The target is a eukaryotic peptidyl-prolyl cis-trans isomerase, with this sequence: MSEVRASHLLVKHQGSRRPASWRDPEGAVITKRSKAAALDELEAYREQIESGAVTFADLAAKVSDCSSAKHGGDLGFFGPGKMQKAFEDGAFALQVGEMSGVIDSDSGVHIILRTA

The starting binder is a nanobody (VHH): EVQLVESGGGLVQPGGSLRLSCAASGFTVEYNSVSWVRQAPGKGLEWIGRIRLSGSAIYNPSLKSLVTISRDNSKNTLYLQMNSLRAEDTATYYCARPKYSVGVRRGGLLGLAYWGQGTTVTVSS

The predicted pose of the binder on its target:
Amino acid sequence: MSEVRASHLLVKHQGSRRPASWRDPEGAVITKRSKAAALDELEAYREQIESGAVTFADLAAKVSDCSSAKHGGDLGFFGPGKMQKAFEDGAFALQVGEMSGVIDSDSGVHIILRTA
Amino acid sequence: EVQLVESGGGLVQPGGSLRLSCAASGFTVEYNSVSWVRQAPGKGLEWIGRIRLSGSAIYNPSLKSLVTISRDNSKNTLYLQMNSLRAEDTATYYCARPKYSVGVRRGGLLGLAYWGQGTTVTVSS
Repeated sequence: MSEVRASHLLVKHQGSRRPASWRDPEGAVITKRSKAAALDELEAYREQIESGAVTFADLAAKVSDCSSAKHGGDLGFFGPGKMQKAFEDGAFALQVGEMSGVIDSDSGVHIILRTA
Repeated sequence: EVQLVESGGGLVQPGGSLRLSCAASGFTVEYNSVSWVRQAPGKGLEWIGRIRLSGSAIYNPSLKSLVTISRDNSKNTLYLQMNSLRAEDTATYYCARPKYSVGVRRGGLLGLAYWGQGTTVTVSS
């Protein structure tokens, strides 16, 4: 269809455009987190979700550096042209229930779950 | 299309060394974890290890002293360095990566969905 619904989980790092978040408002942790460390954290989060130990939404609510965390990482429905191209391409390539590989953006590193 | 192509196999003498390559296309090895797996003739699959997204490796404990996994992101390629090879290391060596789905996979061989054709290593005098 012309729209997908997806959630994402963002881990910021010292190279992020805005190296602070609702969890780290002064950036005390994020400014010291290397990109490699952020990638390791994100991979560990994906593994927890894959195993069924936590849901994507519950984990995103606790650890995502995006404000969408308050809605479990949910970004709602969006169509082409609404998101950064790497994010759009990642989301539209997924089947419902599938998670992406890492999406690297100026905000940080993400995984995407397609929910609809 | 996701593809993985192993190379570098061949005949090697006991005690020798060999480096295998896994060239990836359709995805990046920087952002997708890839495992090395082997299968000796007549045996089941044995997970060797994988490279984390950060570039550090996780190994099957029984093989850790034998192997080193590394990658070159600029060539989109993983490597398996094997040293002090023995006859029991004769096997077909594969690289493989998972398809990421909720509730599907947990570690080792589980969840590996995209496989290369394999490259054969024979350790013999």

The site on the target has two parts. A helical face, from Lys35 to Ser51, carries the acidic residues Asp40, Glu43, Glu47 and Glu50 alongside the basic Arg46. Next to it, a loop from Gln95 to Val102 and the strand residues Asp104 and Leu113 offer a mixture of backbone groups and polar and nonpolar side chains. The nanobody sets CDR1 against target Lys35, Leu39, Val102 and Asp104, lays CDR2 along the helical face, and extends CDR3 between Glu50 and the loop.

Residues are numbered sequentially along each chain, without an antibody numbering scheme. Each candidate is built on the best design so far, called the reference, and compared with it. All structures and changes in binding are computed, and none has been checked by experiment.

The first candidate carries Arg50→Leu in CDR2, and computed binding goes down. In the reference, this arginine forms salt bridges with target Glu43 and Glu47. Leucine is shorter and uncharged, so it can replace neither. The candidate cannot be placed reliably on the target, which leaves the loss of charge pairing as a likely explanation only.

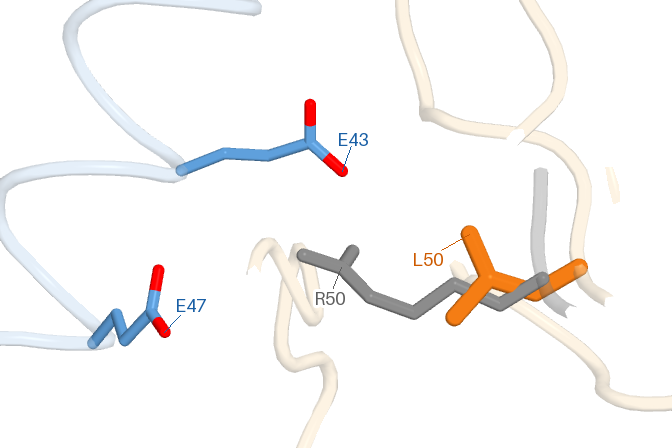
Arg50→Leu beside target Glu43 and Glu47, with the old side chain in gray, the new one in orange and target residues in blue. The close-ups each come from a single predicted structure, whose polar contacts are dashed; some don't hold up in repeat predictions, and the text doesn't count them.

Arg105→Lys, in CDR3, is predicted to be tolerated. The arginine rests against target Glu50 and forms a salt bridge with it, whereas lysine only grazes that residue. This particular bridge therefore seems to contribute little. With nothing gained, the reference stays as it is.

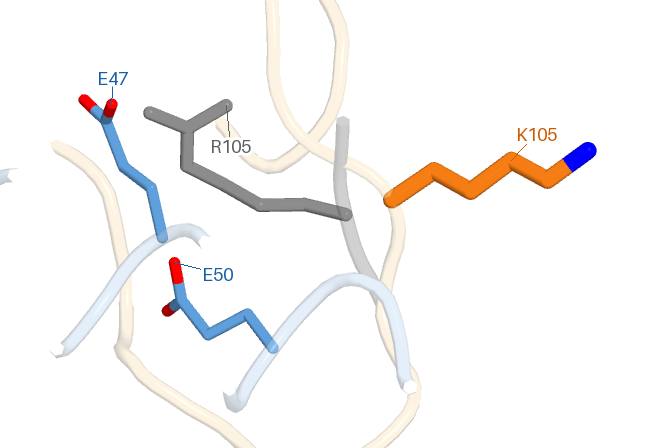
Arg105→Lys near target Glu47 and Glu50.

With Tyr100→Arg, also in CDR3, computed binding falls. The tyrosine hydrogen-bonds to target Arg46, lies against Arg46, Met99, Ser100 and Gly101, and pairs its backbone with that of Met99. No dependable pose emerges for the arginine candidate. Plausibly, a flexible, positively charged side chain is a poor replacement for a flat ring next to the target's own arginine.

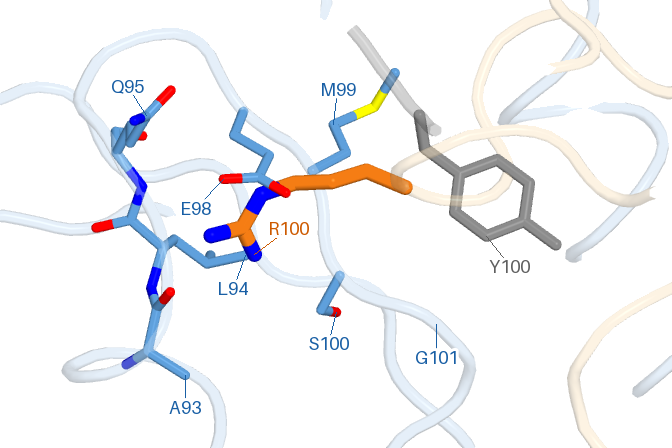
Tyr100→Arg overlaid on the reference pose, with target Ala93, Leu94, Gln95 and Glu98 through Gly101.

Tyr31→Trp, in CDR1, is predicted to be damaging. Tyr31 hydrogen-bonds to target Lys35 and Asp104, fits against Leu39, Val102 and Asp104, and shares a backbone hydrogen bond with target Val102. Tryptophan is also aromatic, but it is bulkier and lacks the hydroxyl that can both donate and accept a hydrogen bond. Either difference could matter, and the candidate's pose is too uncertain to say which.

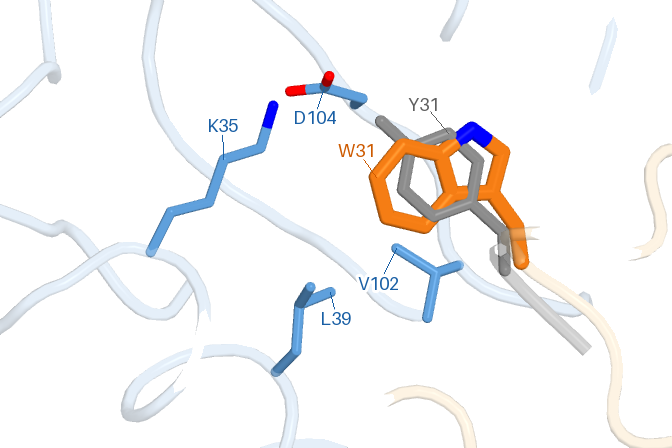
Tyr31→Trp among target Lys35, Leu39, Val102 and Asp104.

Ser101→Arg, in CDR3, sends computed binding up sharply. The serine only brushes target Glu50, Gly97 and Met99, while the longer arginine reaches Gln95 and hydrogen-bonds to it. Its neighbors gain contacts too: binder Tyr100 meets target Glu50, binder Val102 settles against target Ile49, and binder Gly103 forms a backbone hydrogen bond with Ile49. The benefit may thus come from better seating of the whole loop as well as from the new bond. This candidate becomes the reference.

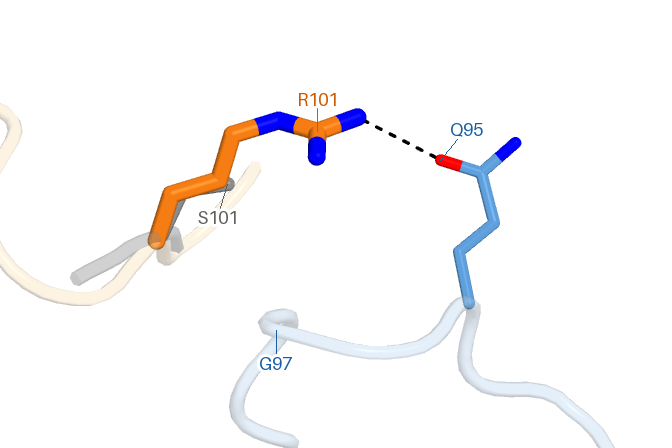
Ser101→Arg with target Gln95 and Gly97.

Computed binding goes down with Tyr100→Phe, which removes only a hydroxyl. Phenylalanine keeps the contacts with target Arg46, Glu50 and Met99, including the backbone bond to Met99, but loses those with target Ser100 and Gly101. Taken with the arginine result at this position, that suggests the site suits the complete tyrosine, ring and polar tip together.

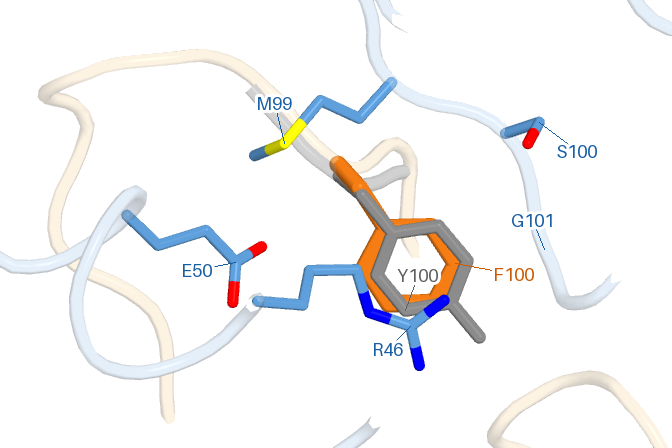
Tyr100→Phe against target Arg46, Glu50, Met99, Ser100 and Gly101.

Arg106→Ser, further along CDR3, is predicted to be advantageous. The arginine touches target Glu50 and forms a salt bridge with it, but also brings its positive charge close to target Arg46. Serine engages Glu50 through a hydrogen bond and carries no charge. Relief of repulsion probably outweighs the loss of the bridge and of binder Tyr100's contact with target Gly101. A salt bridge is best judged together with the charges around it. Ser106 joins Arg101 in the reference.

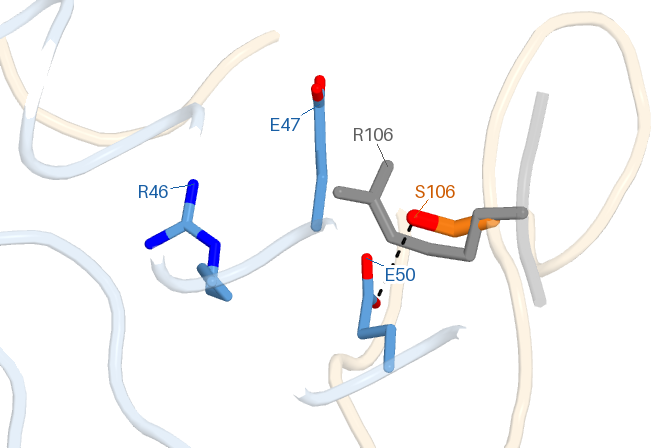
Arg106→Ser near target Arg46, Glu47 and Glu50.

The next candidate combines Ser54→Asn + Arg105→Pro, and computed binding goes up. In CDR2, asparagine keeps the serine's hydrogen bond to target Asp40 but gives up its contact with Ala36. In CDR3, Arg105 lies against target Ser51 in this reference, and proline only skims Glu50 and Ser51. Binder Tyr100 regains target Gly101 but loses a hydrogen bond to Arg46, and binder Arg50 loses its bridge to Glu43.

These contacts do not explain the gain. Proline might stiffen the loop in a useful shape, but neither substitution can be credited alone. Both are carried into the reference.

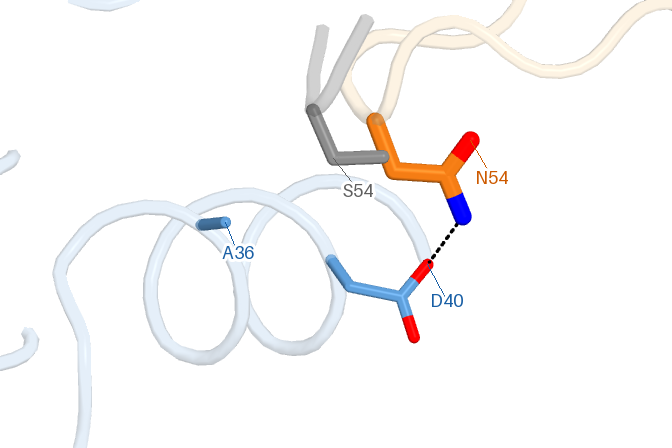
Ser54→Asn, one of the paired substitutions, beside target Ala36 and Asp40.

Lys99→Gly, in CDR3, lowers computed binding. The lysine lies along target Glu98, while glycine makes only glancing contact with Glu98 and Met99. New contacts, from binder Leu53 to target Val102 and from binder Pro105 to target Ser51, do not compensate. Removing a positive side chain next to an acid is a likely cost, and glycine may also loosen the loop.

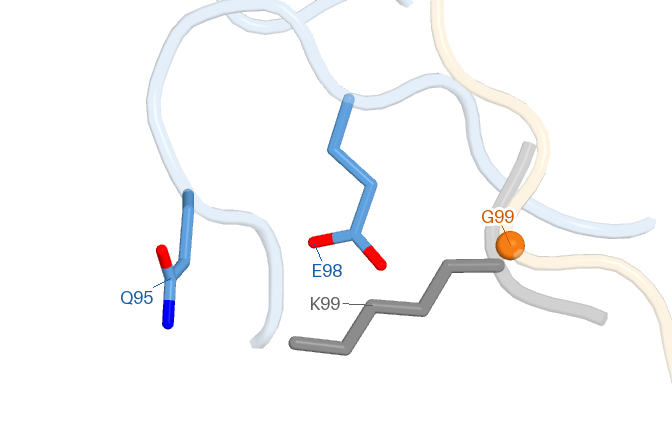
Lys99→Gly with target Gln95 and Glu98.

Asn54→Ser + Ser56→Gly, both in CDR2, leaves computed binding about level. Ser54 keeps the hydrogen bond to target Asp40 and recovers the contact with Ala36, and position 56 has no lasting contact in either form. Binder Arg50 again bridges to Glu43, while binder Tyr100 trades its contact with target Gly101 for the hydrogen bond to Arg46. Either small polar residue appears workable at position 54, and the reference keeps Asn54 and Ser56.

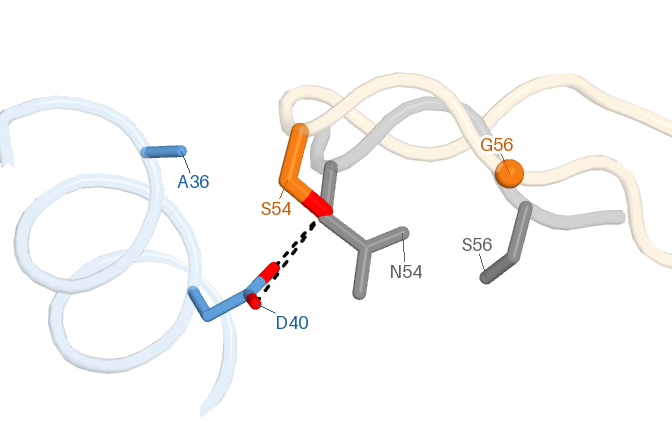
Asn54→Ser + Ser56→Gly, shown with target Ala36 and Asp40.

Arg52→Ser + Val102→Ser is predicted to be severely damaging. In CDR2, Arg52 forms a salt bridge with target Asp40, whereas serine holds no stable contact. In CDR3, binder Val102 nestles against the nonpolar target residues Ile49, Met99 and Leu113 and makes a backbone hydrogen bond with Gly97, but serine there retains only faint contacts.

Binder Arg50 also loses its bridge to Glu47, and binder Leu53 its backbone bond to Glu43. New hydrogen bonds from binder Lys99 to target Gln95 and from binder Tyr114 to target Glu98 fall short of making up for this. Because two loops change at once, this candidate alone cannot divide the cost between them.

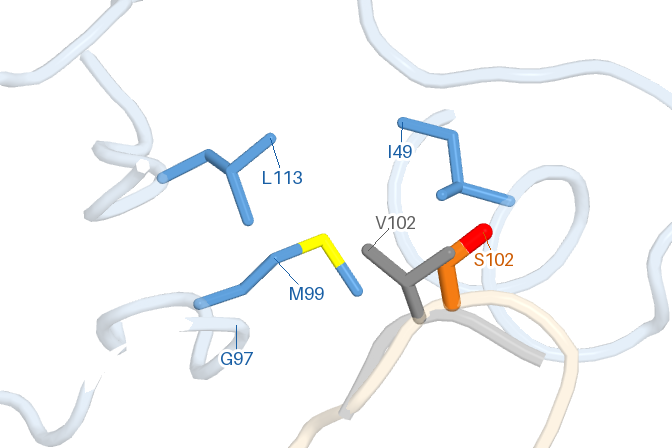
Val102→Ser, one of the paired substitutions, among target Ile49, Gly97, Met99 and Leu113.

Computed binding drops steeply with Arg52→His. The salt bridge to target Asp40 disappears, and histidine scarcely reaches Glu43. Neighboring binder Leu53 gains a contact with target Val102 but loses its backbone bond to Glu43. Histidine is shorter than arginine and mostly uncharged at neutral pH, which probably makes it a poor partner for this acidic face.

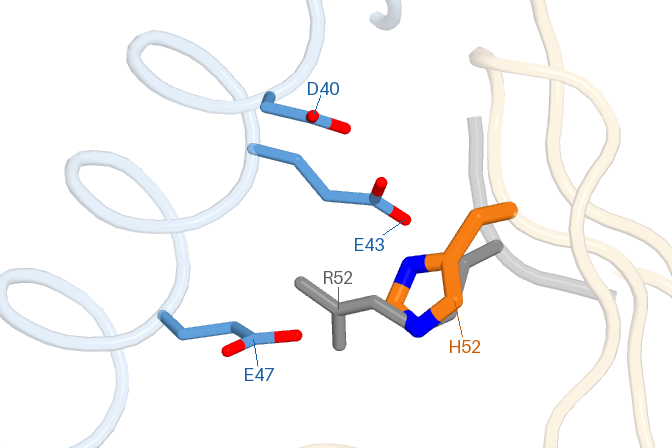
Arg52→His facing target Asp40, Glu43 and Glu47.

Arg52→Ser on its own is predicted to be damaging. Serine makes only marginal contact with target Glu43, and two salt bridges go: the one from position 52 to Asp40 and the one from binder Arg50 to Glu47. The decline is smaller than when Val102→Ser accompanies it, which suggests that both substitutions contribute to that pair's loss.

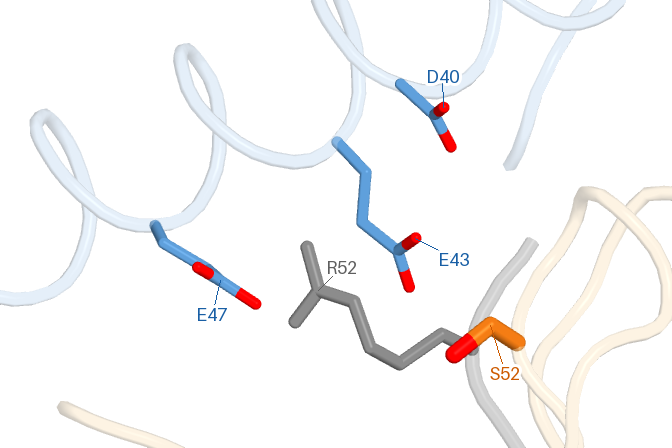
Arg52→Ser facing target Asp40, Glu43 and Glu47.

With Arg52→Lys, computed binding is essentially unchanged. Lysine preserves the salt bridge to target Asp40, and binder Leu53 adds a contact with target Leu39. Comparing histidine, serine and lysine points to a simple requirement at position 52: a positive charge on a side chain long enough to reach Asp40. Lysine offers no clear advantage, so the reference retains arginine.

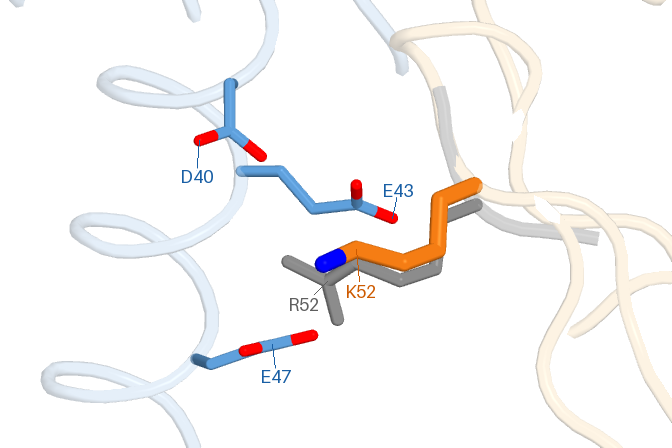
Arg52→Lys facing target Asp40, Glu43 and Glu47.

In CDR1, Glu30→Ile + Tyr31→Met brings computed binding down by a large margin. Glu30 only grazes target Leu39, and isoleucine makes no persistent contact. Met31 keeps the backbone bond to target Val102 and still lies against that residue and Asp104, but the hydrogen bonds to Lys35 and Asp104 and the contact with Leu39 are gone. Losing the tyrosine is a plausible cause, consistent with the tryptophan result, although an effect of position 30 cannot be excluded.

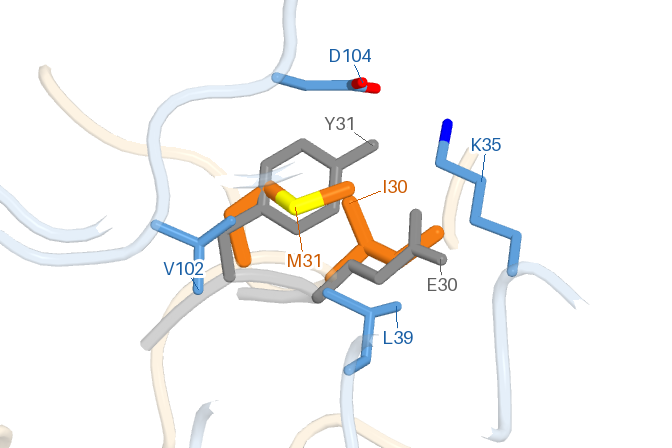
Glu30→Ile + Tyr31→Met with target Lys35, Leu39, Val102 and Asp104.

Asn54→Ser + Val102→Ser is predicted to be damaging. Ser54 again touches target Ala36 and hydrogen-bonds to Asp40. Ser102 loses the valine's snug fit against target Ile49, Met99 and Leu113, along with the backbone bond to Gly97. Elsewhere, binder Arg50 regains Glu43, binder Leu53 meets target Val102, and binder Tyr100 exchanges its Gly101 contact for the bond to Arg46. Since Asn54→Ser is tolerated in another pairing, the likelier cause is the small polar serine facing a hydrophobic patch.

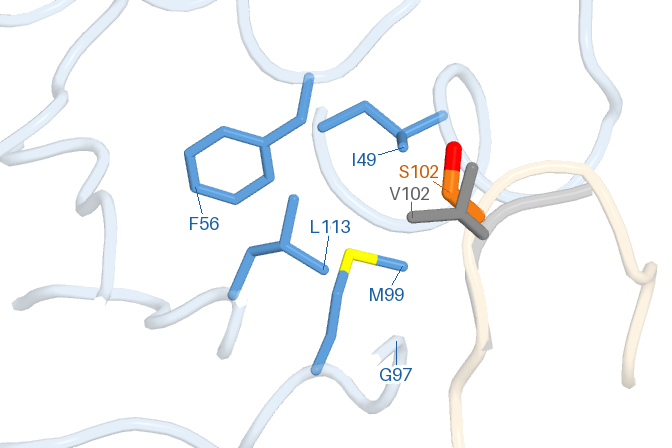
Val102→Ser, one of the paired substitutions, with target Ile49, Phe56, Gly97, Met99 and Leu113.

For Arg101→Thr + Val104→Tyr, both in CDR3, computed binding goes down. Threonine loses the hydrogen bond to target Gln95 and only brushes Glu50 and Gly97. Tyr104 lacks the valine's backbone bond to target Glu50, and binder Gly103 loses its own to Ile49. Gains from binder Arg50, Leu53 and Tyr100, to target Glu43, Leu39 and Arg46 respectively, are not enough. The loop appears less well seated, though the share due to each substitution is unknown.

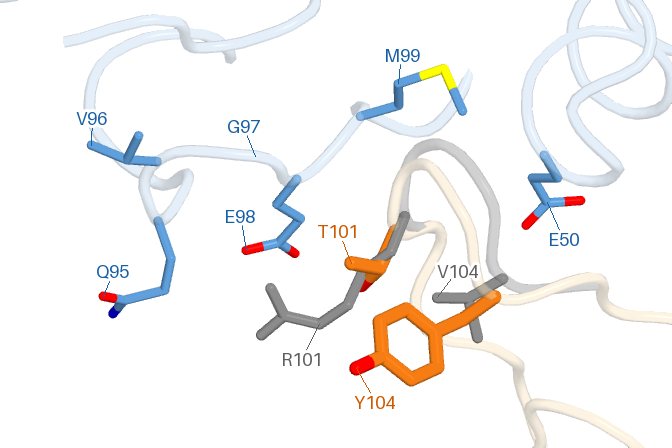
Arg101→Thr + Val104→Tyr with target Glu50 and Gln95 through Met99.

The best design of the series carries Ser54→Asn + Ser101→Arg + Arg105→Pro + Arg106→Ser. Its computed binding is far above that of the start, and its interface is modelled with confidence.

Its sequence is: EVQLVESGGGLVQPGGSLRLSCAASGFTVEYNSVSWVRQAPGKGLEWIGRIRLNGSAIYNPSLKSLVTISRDNSKNTLYLQMNSLRAEDTATYYCARPKYRVGVPSGGLLGLAYWGQGTTVTVSS

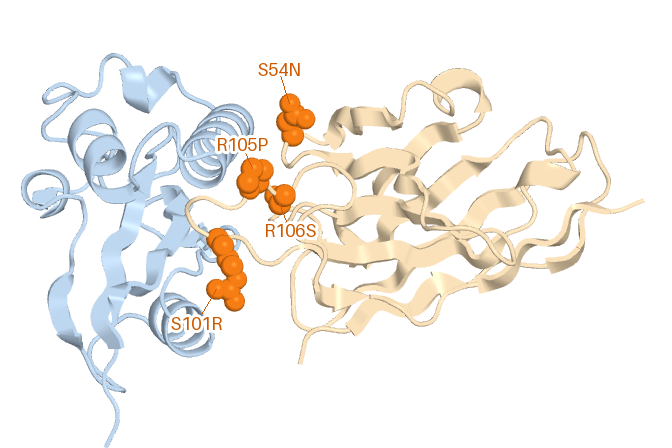
The whole final complex, with the target in pale blue, the binder in pale orange and the side chains that differ from the start as orange spheres.

Against this target, the predictions favor a binder that engages with all three CDRs. In CDR1 they favor tyrosine at position 31, which combines packing against target Leu39 and Val102 with hydrogen bonds to Lys35 and Asp104. In CDR2 they favor long, positive side chains facing the acidic helix: arginine at 50 for Glu47, and arginine or lysine at 52 for Asp40. A small hydrogen-bonding residue at 54, serine or asparagine, also serves Asp40.

In CDR3, the preferred residues are lysine at 99 beside target Glu98, tyrosine at 100 between Arg46 and the target loop, arginine at 101 reaching Gln95, and nonpolar valine at 102 against Ile49, Met99 and Leu113. Binder positions 103 and 104 contribute through backbone bonds to the helix. Position 106 does better with a neutral serine that hydrogen-bonds to Glu50, and position 105 seems more permissive, with proline in the best design.

The predictions argue against removing the positive charge at binder position 50 or 52, replacing either interface tyrosine even with another aromatic residue, cutting position 99 back to glycine, putting a small polar residue at 102, or placing a positive charge close to target Arg46.